# Substitutions in a minibinder against a C1q domain-containing protein

Target, a C1q domain-containing protein from Potamilus streckersoni: MAGVCCITPPQDERGYSLKGVKRSPVVPKVAFTATISNTLSGLNNLGQPLVFDDVHLNIGNGYNKQSGLFLAPVSGLYLILMTISTDYSTGPDVVVVRNGSRLCATIPSMNDHLYAGSPCNVIVQLMQGDEVWAKVYSRFATDRIRDGMWSTFSVALLSMDGSTSS

Starting design, a 71-residue helical minibinder: DAEEEFQEAVREAEENGGANYSIEEVKELAENAEDDDDDAFFKRRQRRRAVRMLEEGKMTTAEAVAQIKLI

Modelled complex:
């Protein structure tokens, strides 16, 4: 496969020939941070993706704000950060999953008279094509997730998989 | 949709005597529900939330039974 057809060797940009010189693999920048545009309510479904529709950063285009899925563009070590703040509700529970397998979870306070923020943070190995998303466990129309800076979802590549010589 | 599914489950619960459960019977129903291990912890939490809403008068008995069975 001609996966490098569109990027010329640096010698073309600088006038030097680099024939015969091994090149380090390009390590792509992969990172997204997204929040929620409006406080979400009516989350009366078990297991549906939570969509963070207000995307602040999406380097590498791994996050799809329509589906709520992050697709890992390369294999490597990733940092995953999620904070869920409830809005005067005792739910929902939200779980970060990789291909459906649970990585970490937020569990809100059972006190529906306050705002409560819960983090779910993890460093994980992902394979290229792995799906990372926030799975909502909600069965009550009164469940609310607070918008804006109060509920955030981020994923960042820390290092590319070490199976290559880099 | 989820609201239509819930209202249908409420009707089924009423037809099957679910409106006549005591609070203690609803708690037992929630505690005895069988789950696979994948989601069991989170499903049990949602069932406890239904029981709590019943206790607080925020749900009818039939609604709580319906929720527990749907979870």
């Amino acid at each position: 496969m001609a996966g490098v057809c569109c990027i010329t060797p640096p010698q073309d940009e600088r006038g030097y020939s680099l024939k015969g010189v091994k090149r380090s693999p390009v390590v792509p920048k992969v990172a997204f941070t997204a929040t929620i545009s409006n406080t979400l309510s009516g989350l009366n479904n078990l297991g549906q993706p939570l969509v963070f529709d207000d995307v602040h950063l999406n380097i590498g285009n791994g996050y799809n704000k329509q589906s709520g899925l992050f697709l890992a563009p390369v294999s490597g070590l990733y940092l995953i950060l999620m904070t869920i703040s409830t809005d005067y509700s005792t739910g929902p529970d939200v779980v970060v999953v990789r291909n459906g397998s649970r990585l970490c979870a937020t569990i809100p306070s059972m006190n529906d008279h306050l705002y409560a923020g819960s983090p779910c943070n993890v460093i994980v190995q992902l394979m290229q094509g792995d799906e990372v998303w926030a799975k909502v466990y909600s069965r009550f129309a009164t469940d609310r997730i607070r918008d804006g800076m109060w509920s955030t979802f981020s994923v960042a590549l820390l290092s590319m998989d070490g199976s290559t010589s880099s | 949709d989820a609201e239509e599914e819930f209202q249908e489950a409420v009707r089924e619960a009423e037809e099957n005597g679910g409106a006549n459960y005591s609070i203690e019977e609803v708690k037992e129903l929630a505690e005895n529900a069988e789950d696979d291990d994948d989601d069991a912890f989170f499903k049990r939490r949602q069932r406890r939330r239904a029981v709590r809403m019943l206790e607080e008068g925020k749900m009818t008995t039939a609604e709580a039974v319906a929720q527990i069975k749907l979870i």

The site on the target combines strand residues (Asp93, Val95, Arg102, Ala105 and Lys135 to Ser138) with nearby loops, including those around Gly42, Thr90, Met110 and Phe140. The binder starts with its third helix against this surface, flanked by its N-terminus and fourth helix. All structures and effects on binding come from computation, not experiment. Each variant is compared with the working design, the best one so far.

## Aspartate 38 to phenylalanine

When you change the binder's aspartate 38 to phenylalanine, predicted affinity falls. Asp38, in helix 3, makes a backbone hydrogen bond with the target's Arg102, and the variant cannot be placed reliably. An aromatic ring probably suits this positively charged neighbour less well than an acid does.

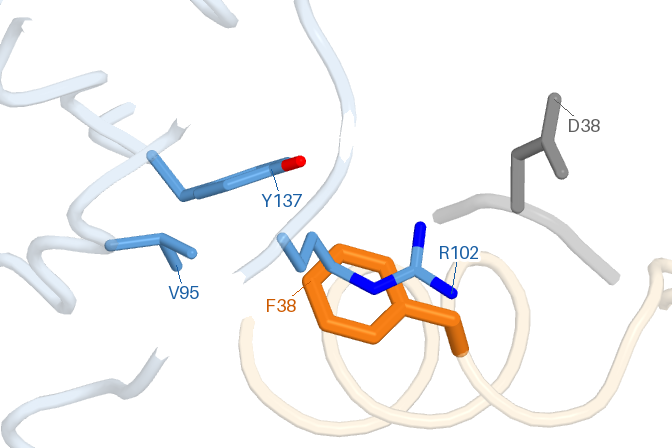
Aspartate 38 to phenylalanine, laid onto the earlier pose, with the old side chain gray, the new one orange and the target's Val95, Arg102 and Tyr137 blue. In every panel, a dashed line is a polar contact in that particular model; some don't hold up in repeat predictions, and the text doesn't count them.

## Alanine 50 to leucine

With alanine 50 changed to leucine, the binder is predicted to bind less tightly. Ala50, also in helix 3, rests against the target's Phe140. The leucine variant has no dependable pose, so crowding of that ring is only a possible cause.

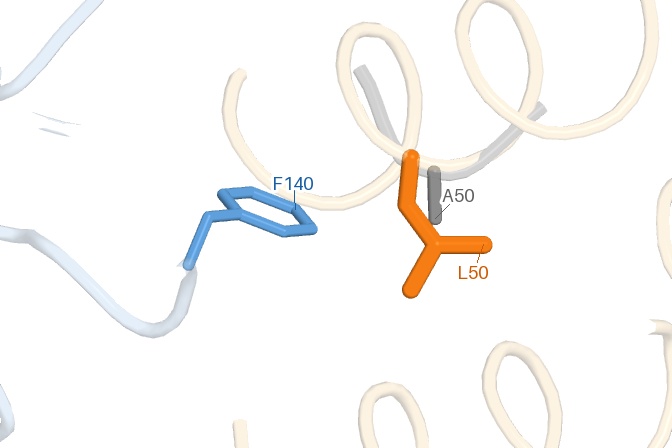
Alanine 50 to leucine, beside the target's Phe140.

## Glutamine 46 to lysine

Of the working design and the glutamine 46 to lysine variant, the better predicted binder is the variant. In helix 3, Gln46 hydrogen-bonds to the target's Asp93 and the backbone of Tyr137. Lysine instead forms salt bridges with Asp93 and Asp143, hydrogen-bonds to the Gly91 backbone, and lies along Ser138, Arg139 and Phe140.

A positive tip on a flexible stem seems well matched to this acidic spot, even though the binder's Arg49 gives up its own bridge to Asp143. Lys46 joins the working design.

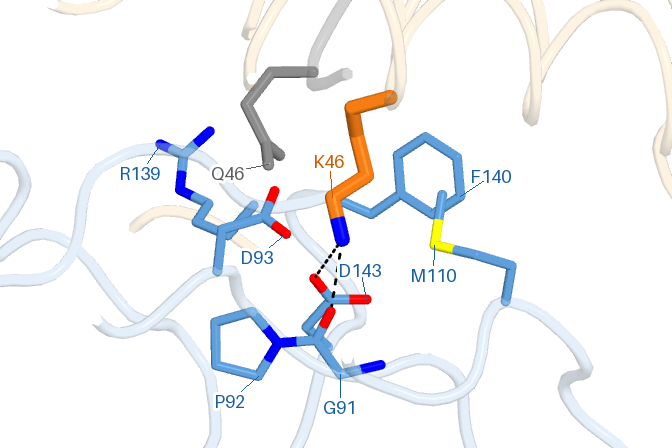
Glutamine 46 to lysine, with the target's Gly91, Asp93, Phe140 and Asp143.

## Alanine 2 to valine, lysine 43 to glutamine, lysine 46 to arginine

Changing alanine 2 to valine, lysine 43 to glutamine and lysine 46 to arginine compromises predicted affinity. The binder shifts on the target. Position 2, in helix 1, trades the target's Gly42 and Ala141 for Leu46, and position 43, in helix 3, loses its faint contact with Tyr137 and Ser138. Arg46 keeps the charge but touches only Phe140, without lysine's salt bridges. That loss is a plausible cause, but the substitutions are not separated here.

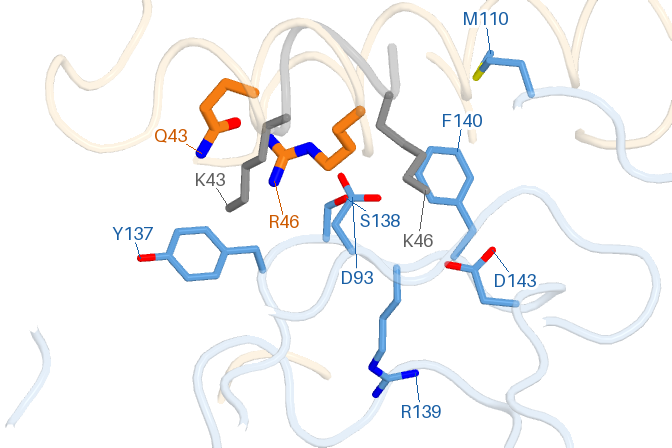
Lysine 46 to arginine and lysine 43 to glutamine, near the target's Asp93, Tyr137, Phe140 and Asp143.

## Glutamate 3 to glycine

When glutamate 3 to glycine is introduced, predicted binding declines sharply, and no reliable pose emerges. Glu3 only grazes the target's Ser41, Gly42 and Ala141, so its contacts do not explain the drop. Glycine may loosen the start of helix 1.

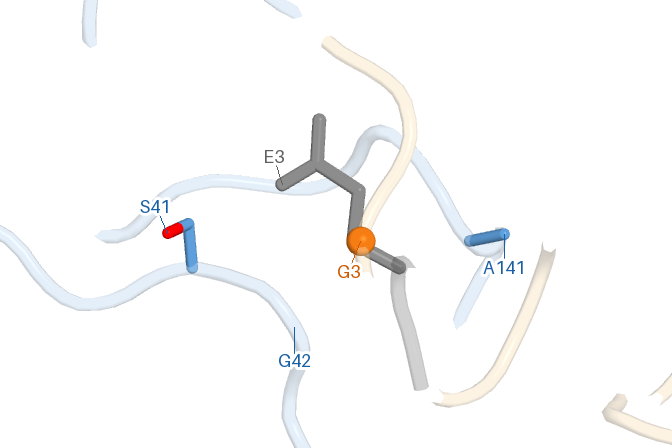
Glutamate 3 to glycine, near the target's Ser41, Gly42 and Ala141.

## Alanine 2 to valine

With alanine 2 to valine in place, predicted binding rises. Valine keeps alanine's contacts with the target's Gly42 and Ala141, reaches Asn44 and Arg139, and adds a backbone hydrogen bond with Asn44. The branched side chain appears to fill the space between these loops better, which suggests it was not the liability in the earlier combination. Val2 is carried forward.

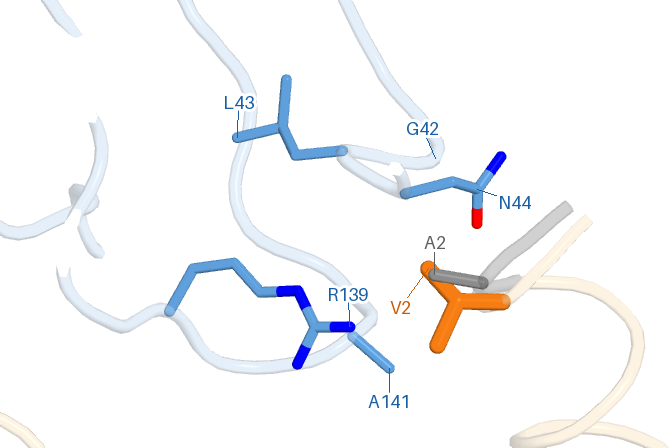
Alanine 2 to valine, among the target's Gly42, Asn44, Arg139 and Ala141.

## Lysine 46 to proline

When you change lysine 46 to proline, predicted affinity falls steeply, and the binder has no dependable placement. Proline cannot reproduce lysine's salt bridges to the target's Asp93 and Asp143. It also lacks the backbone NH that a helix needs, so it probably distorts helix 3.

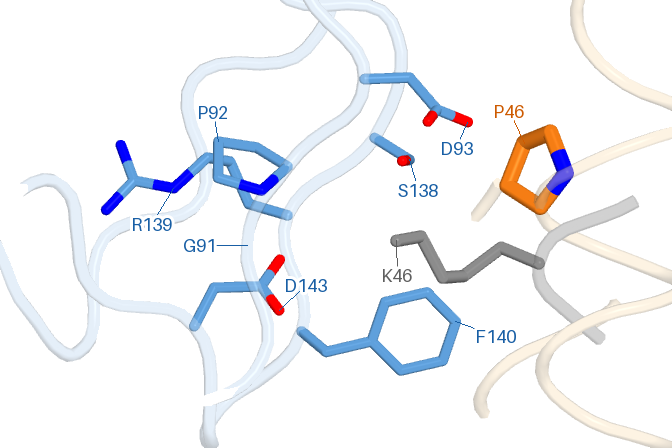
Lysine 46 to proline, with the target's Gly91, Asp93 and Asp143.

## Lysine 46 to isoleucine

With lysine 46 changed to isoleucine, the binder is predicted to bind far less tightly. Isoleucine lies against the target's Tyr137, Arg139 and Phe140, but the salt bridges and the hydrogen bond to Gly91 vanish. The pose moves, and the binder's Val2 loses much of its hold. Nonpolar packing alone seems a poor replacement for lysine's charged tip.

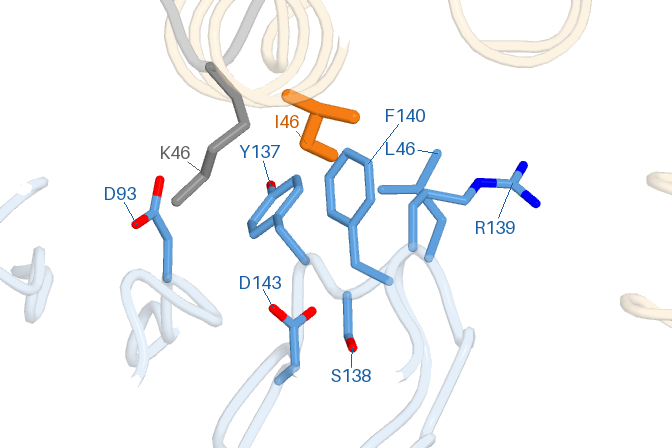
Lysine 46 to isoleucine, with the target's Asp93, Tyr137, Arg139 and Phe140.

## Phenylalanine 42 to tryptophan

Of the working design and the phenylalanine 42 to tryptophan variant, the better predicted binder is the working design, by a wide margin. Phe42, in helix 3, nestles among the target's Asp93, Val95, Arg102, Ala105 and Tyr137, with a backbone hydrogen bond to Ser138. Tryptophan yields no trustworthy pose, perhaps because its double ring is too large for this space.

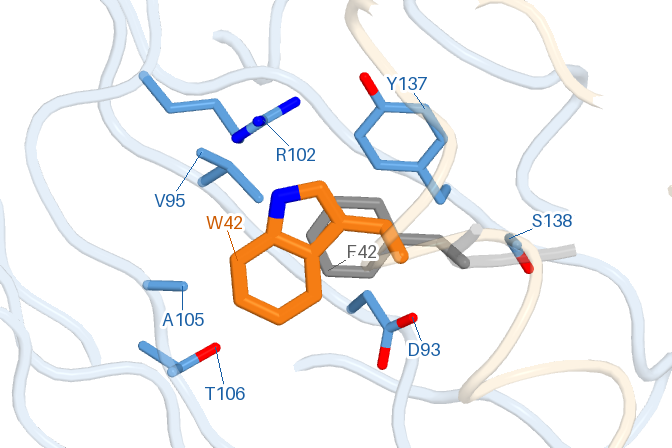
Phenylalanine 42 to tryptophan, among the target's Asp93, Val95, Arg102, Ala105 and Tyr137.

## Aspartate 39 to tyrosine, arginine 45 to methionine, arginine 49 to leucine

Changing aspartate 39 to tyrosine, arginine 45 to methionine and arginine 49 to leucine, all in helix 3, severely compromises predicted affinity. Beforehand, Asp39 touches the target's Tyr137, both arginines form salt bridges with Asp93, and Arg49 also leans on Pro108 and Met110. The variant cannot be placed with confidence. Removing both positive charges beside Asp93 may be too costly, though no single substitution can be blamed.

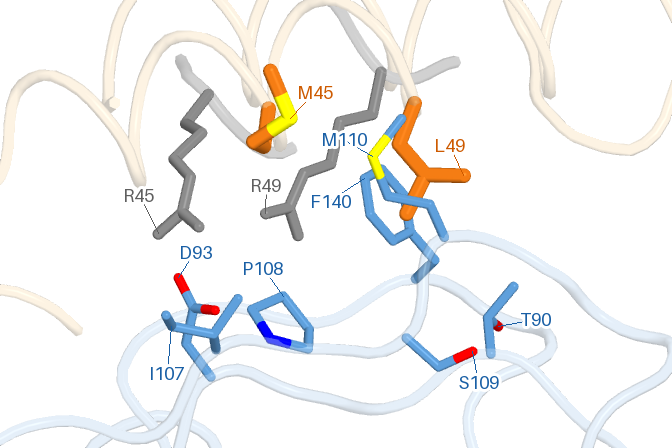
Arginine 49 to leucine and arginine 45 to methionine, near the target's Asp93, Ile107, Pro108 and Met110.

## Alanine 50 to leucine, alongside Val2 and Lys46

When alanine 50 to leucine is introduced into the current working design, predicted binding declines. Leucine touches the target's Phe140, as alanine does. The binder's Gln67 gains contact with Ala141, but Lys46, a helical turn away from position 50, loses its salt bridge to Asp93. The extra bulk may nudge helix 3 out of its best position.

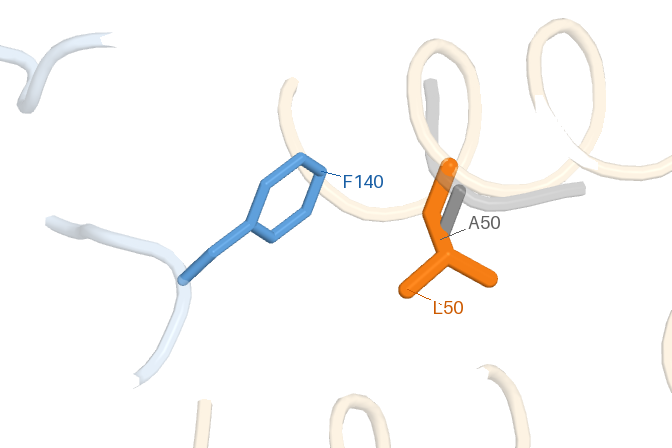
Alanine 50 to leucine, against the target's Phe140.

## Phenylalanine 42 to leucine

With phenylalanine 42 to leucine in place, predicted binding falls. Leucine keeps contact with the target's Tyr137 but no longer reaches Asp93, Val95, Arg102 or Ala105, and the binder's Val2 slips from Asn44 and Arg139. Taken with the tryptophan result, this suggests a space sized for a single flat ring.

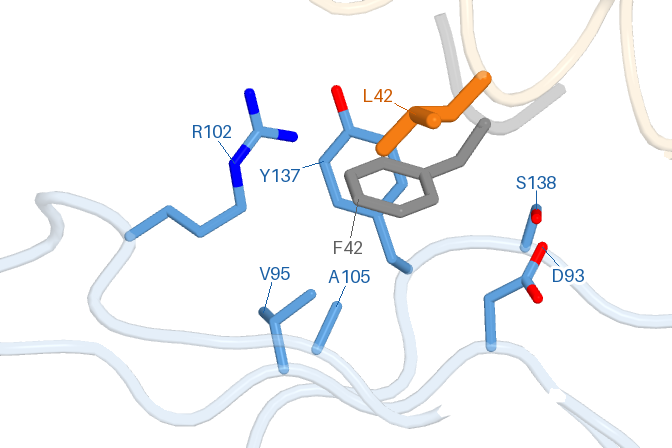
Phenylalanine 42 to leucine, with the target's Val95, Arg102, Ala105 and Tyr137.

## Glutamate 3 to aspartate, phenylalanine 6 to tryptophan, aspartate 38 to glutamate

When you change glutamate 3 to aspartate, phenylalanine 6 to tryptophan and aspartate 38 to glutamate, predicted affinity falls sharply. In the working design, Glu3 now pairs with the target's Arg144, Phe6 in helix 1 rests on Ala141 and Thr142, and Asp38 forms salt bridges with Arg102 and Lys135. The variant has no reliable pose. Each substitution preserves chemistry but alters size, so fit may matter at any of these positions.

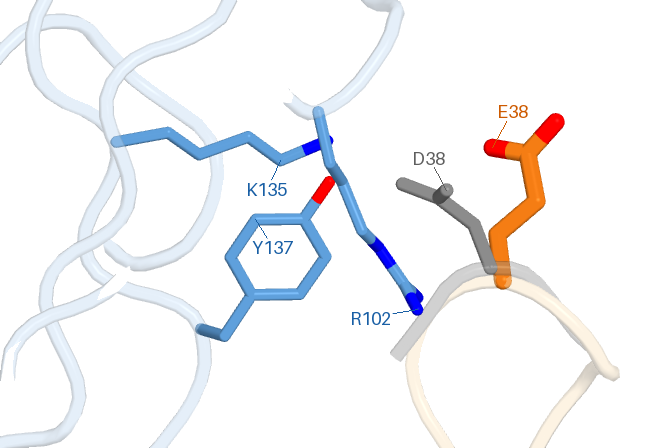
Aspartate 38 to glutamate, laid onto the earlier pose beside the target's Arg102, Lys135 and Tyr137.

## Lysine 46 to asparagine

With lysine 46 changed to asparagine, the binder is predicted to bind much less tightly. Asparagine hydrogen-bonds to the target's Asp93 and touches Phe140, but makes no salt bridges and misses Gly91 and Asp143. The binder shifts, and new salt bridges elsewhere do not compensate. The position appears to need lysine's particular combination of charge, reach and slim shape.

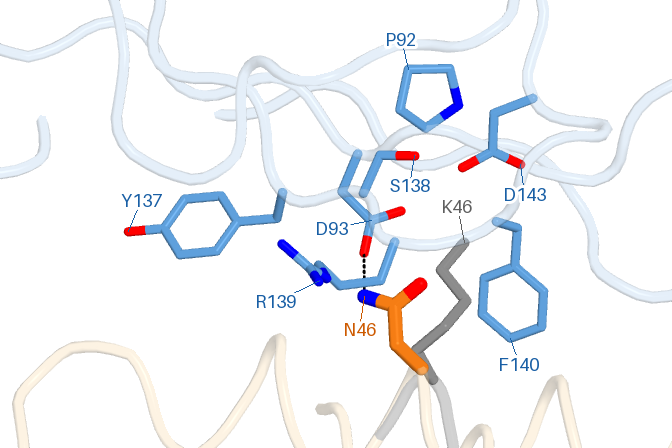
Lysine 46 to asparagine, with the target's Asp93, Phe140 and Asp143.

## Aspartate 1 to asparagine, phenylalanine 42 to tryptophan, alanine 50 to tyrosine

Between the working design and a variant with aspartate 1 to asparagine, phenylalanine 42 to tryptophan and alanine 50 to tyrosine, the far better predicted binder is the working design. No dependable pose is found. The N-terminal Asp1 only brushes the target's Gly42 and Asn44, whereas Phe42 fills the space by Val95 and Ala50 meets Phe140. Trp42 alone already causes a large predicted loss, so the other substitutions cannot be judged.

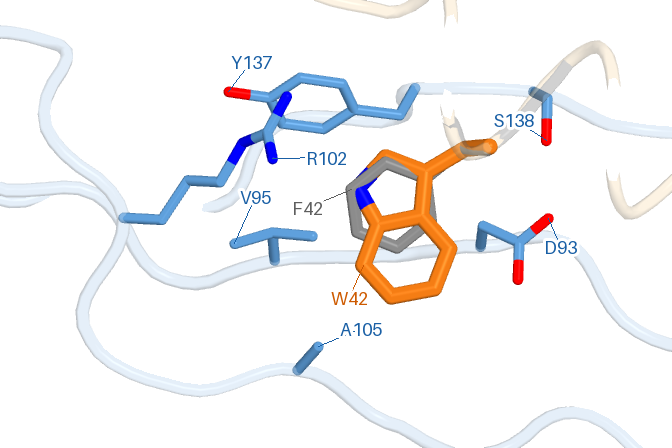
Phenylalanine 42 to tryptophan, laid onto the earlier pose among the target's Val95, Arg102, Ala105 and Tyr137.

## Aspartate 38 to arginine

Changing aspartate 38 to arginine badly compromises predicted affinity, leaving the binder without a convincing placement. The acid that pairs with the target's Arg102 and Lys135 gives way to a positive charge that probably repels them. As with phenylalanine, a favourable partner for this basic patch is lost.

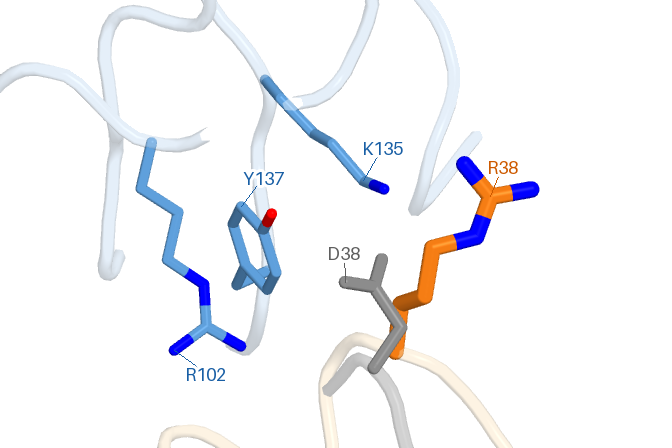
Aspartate 38 to arginine, laid onto the earlier pose near the target's Arg102, Lys135 and Tyr137.

## Aspartate 37 to glutamate, arginine 44 to lysine, arginine 49 to valine

When aspartate 37 to glutamate, arginine 44 to lysine and arginine 49 to valine are introduced into helix 3, predicted binding improves. Positions 37 and 44 make no lasting target contact before or after. Position 49 exchanges its salt bridge with the target's Asp93 and its packing by Pro108 and Met110 for contact with Phe140. The binder's Arg45 also gains contact with Ile107, and Met53 with Met110.

Since Arg45 and Lys46 still serve Asp93, a compact nonpolar residue may be more useful here than another charge. The gain belongs to the set, however, and all three substitutions are kept.

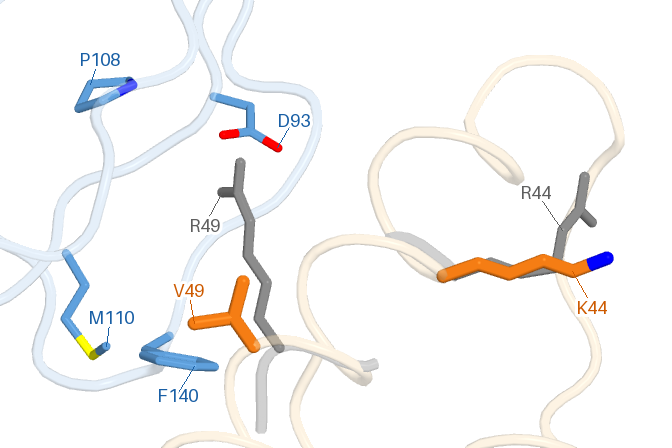
Arginine 49 to valine and arginine 44 to lysine, with the target's Asp93, Pro108, Met110 and Phe140.

## Aspartate 39 to tyrosine

With aspartate 39 to tyrosine in place, predicted binding rises. Asp39 touches only the target's Tyr137, while tyrosine lies against both Tyr137 and Lys135 and hydrogen-bonds to the Gly47 backbone. A long ring with a polar tip seems suited to spanning strand and loop.

Elsewhere, the binder's Glu3 regains its bridge to Arg144 and Ile71 hydrogen-bonds to Asn45, while Val2 leaves Asn44 and Lys46 loses its bridge to Asp143. Tyr39 is kept. Its earlier poor showing probably reflects the accompanying substitutions, although the background also differs.

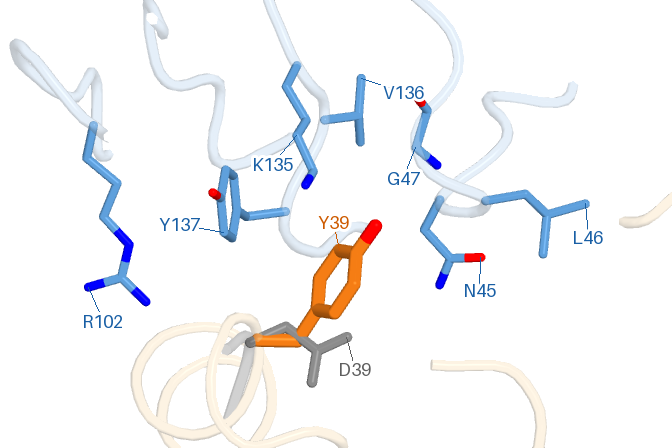
Aspartate 39 to tyrosine, with the target's Gly47, Lys135 and Tyr137.

## Alanine 50 to methionine

When you change alanine 50 to methionine, predicted affinity falls. Methionine touches only the target's Phe140, as alanine does. The binder's Lys46 swaps its Asp93 bridge for one to Asp143, Val2 returns to Asn44, and Glu3 and Ile71 lose their new bonds. As with leucine, added bulk seems to disturb Lys46 without finding a new partner.

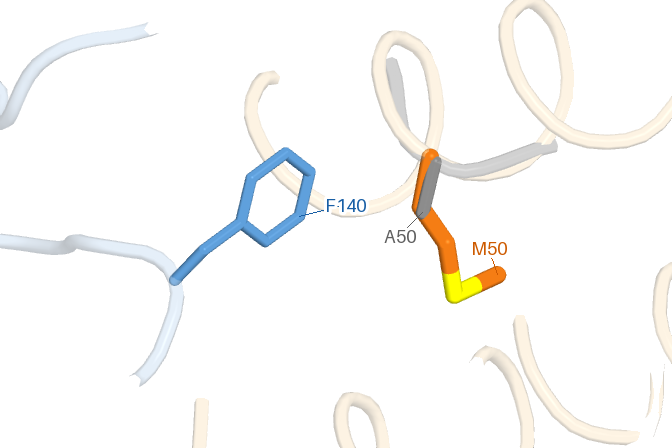
Alanine 50 to methionine, beside the target's Phe140.

## The final design and what the target wants

The best design overall is the aspartate 39 to tyrosine variant, which also carries Val2, Glu37, Lys44, Lys46 and Val49. It has a confidently modelled interface and is predicted to bind far better than the starting design.

Final sequence: DVEEEFQEAVREAEENGGANYSIEEVKELAENAEDDEDYAFFKKRKRRVAVRMLEEGKMTTAEAVAQIKLI

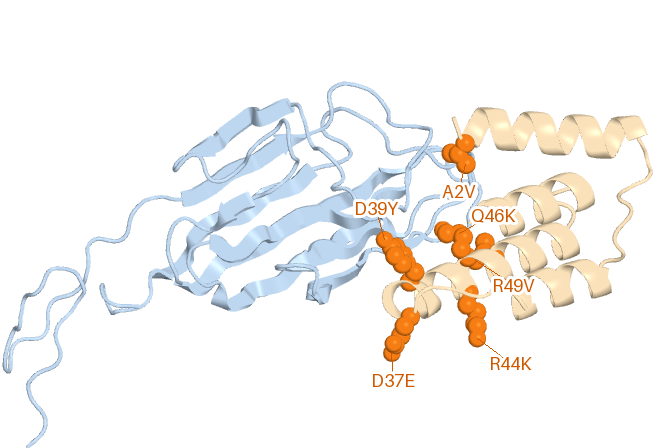
The final complex, with the target pale blue, the binder pale orange and side chains that differ from the start as orange spheres.

The predictions favor a binder whose third helix matches the target's charges and fits its nonpolar surfaces closely. They favor lysine at binder position 46, supported by Arg45, facing the target's Asp93, and aspartate at 38 facing Arg102 and Lys135. Phenylalanine suits position 42, between the target's Val95 and Tyr137, and tyrosine suits 39, reaching toward Gly47.

Around the target's Phe140, the favored design keeps alanine at 50, with Val49, Met53, Met59, Gln67 and Ile71 also against the ring, though valine's own contribution is not isolated. In helix 1, it has valine at 2 and retains Glu3 and Phe6 against the target's loop from Ala141 to Arg144.

The predictions argue against neutral residues at 46, where even arginine is doubtful, and against phenylalanine or arginine at 38. They also disfavor leucine or tryptophan at 42, added bulk at 50 and glycine at 3.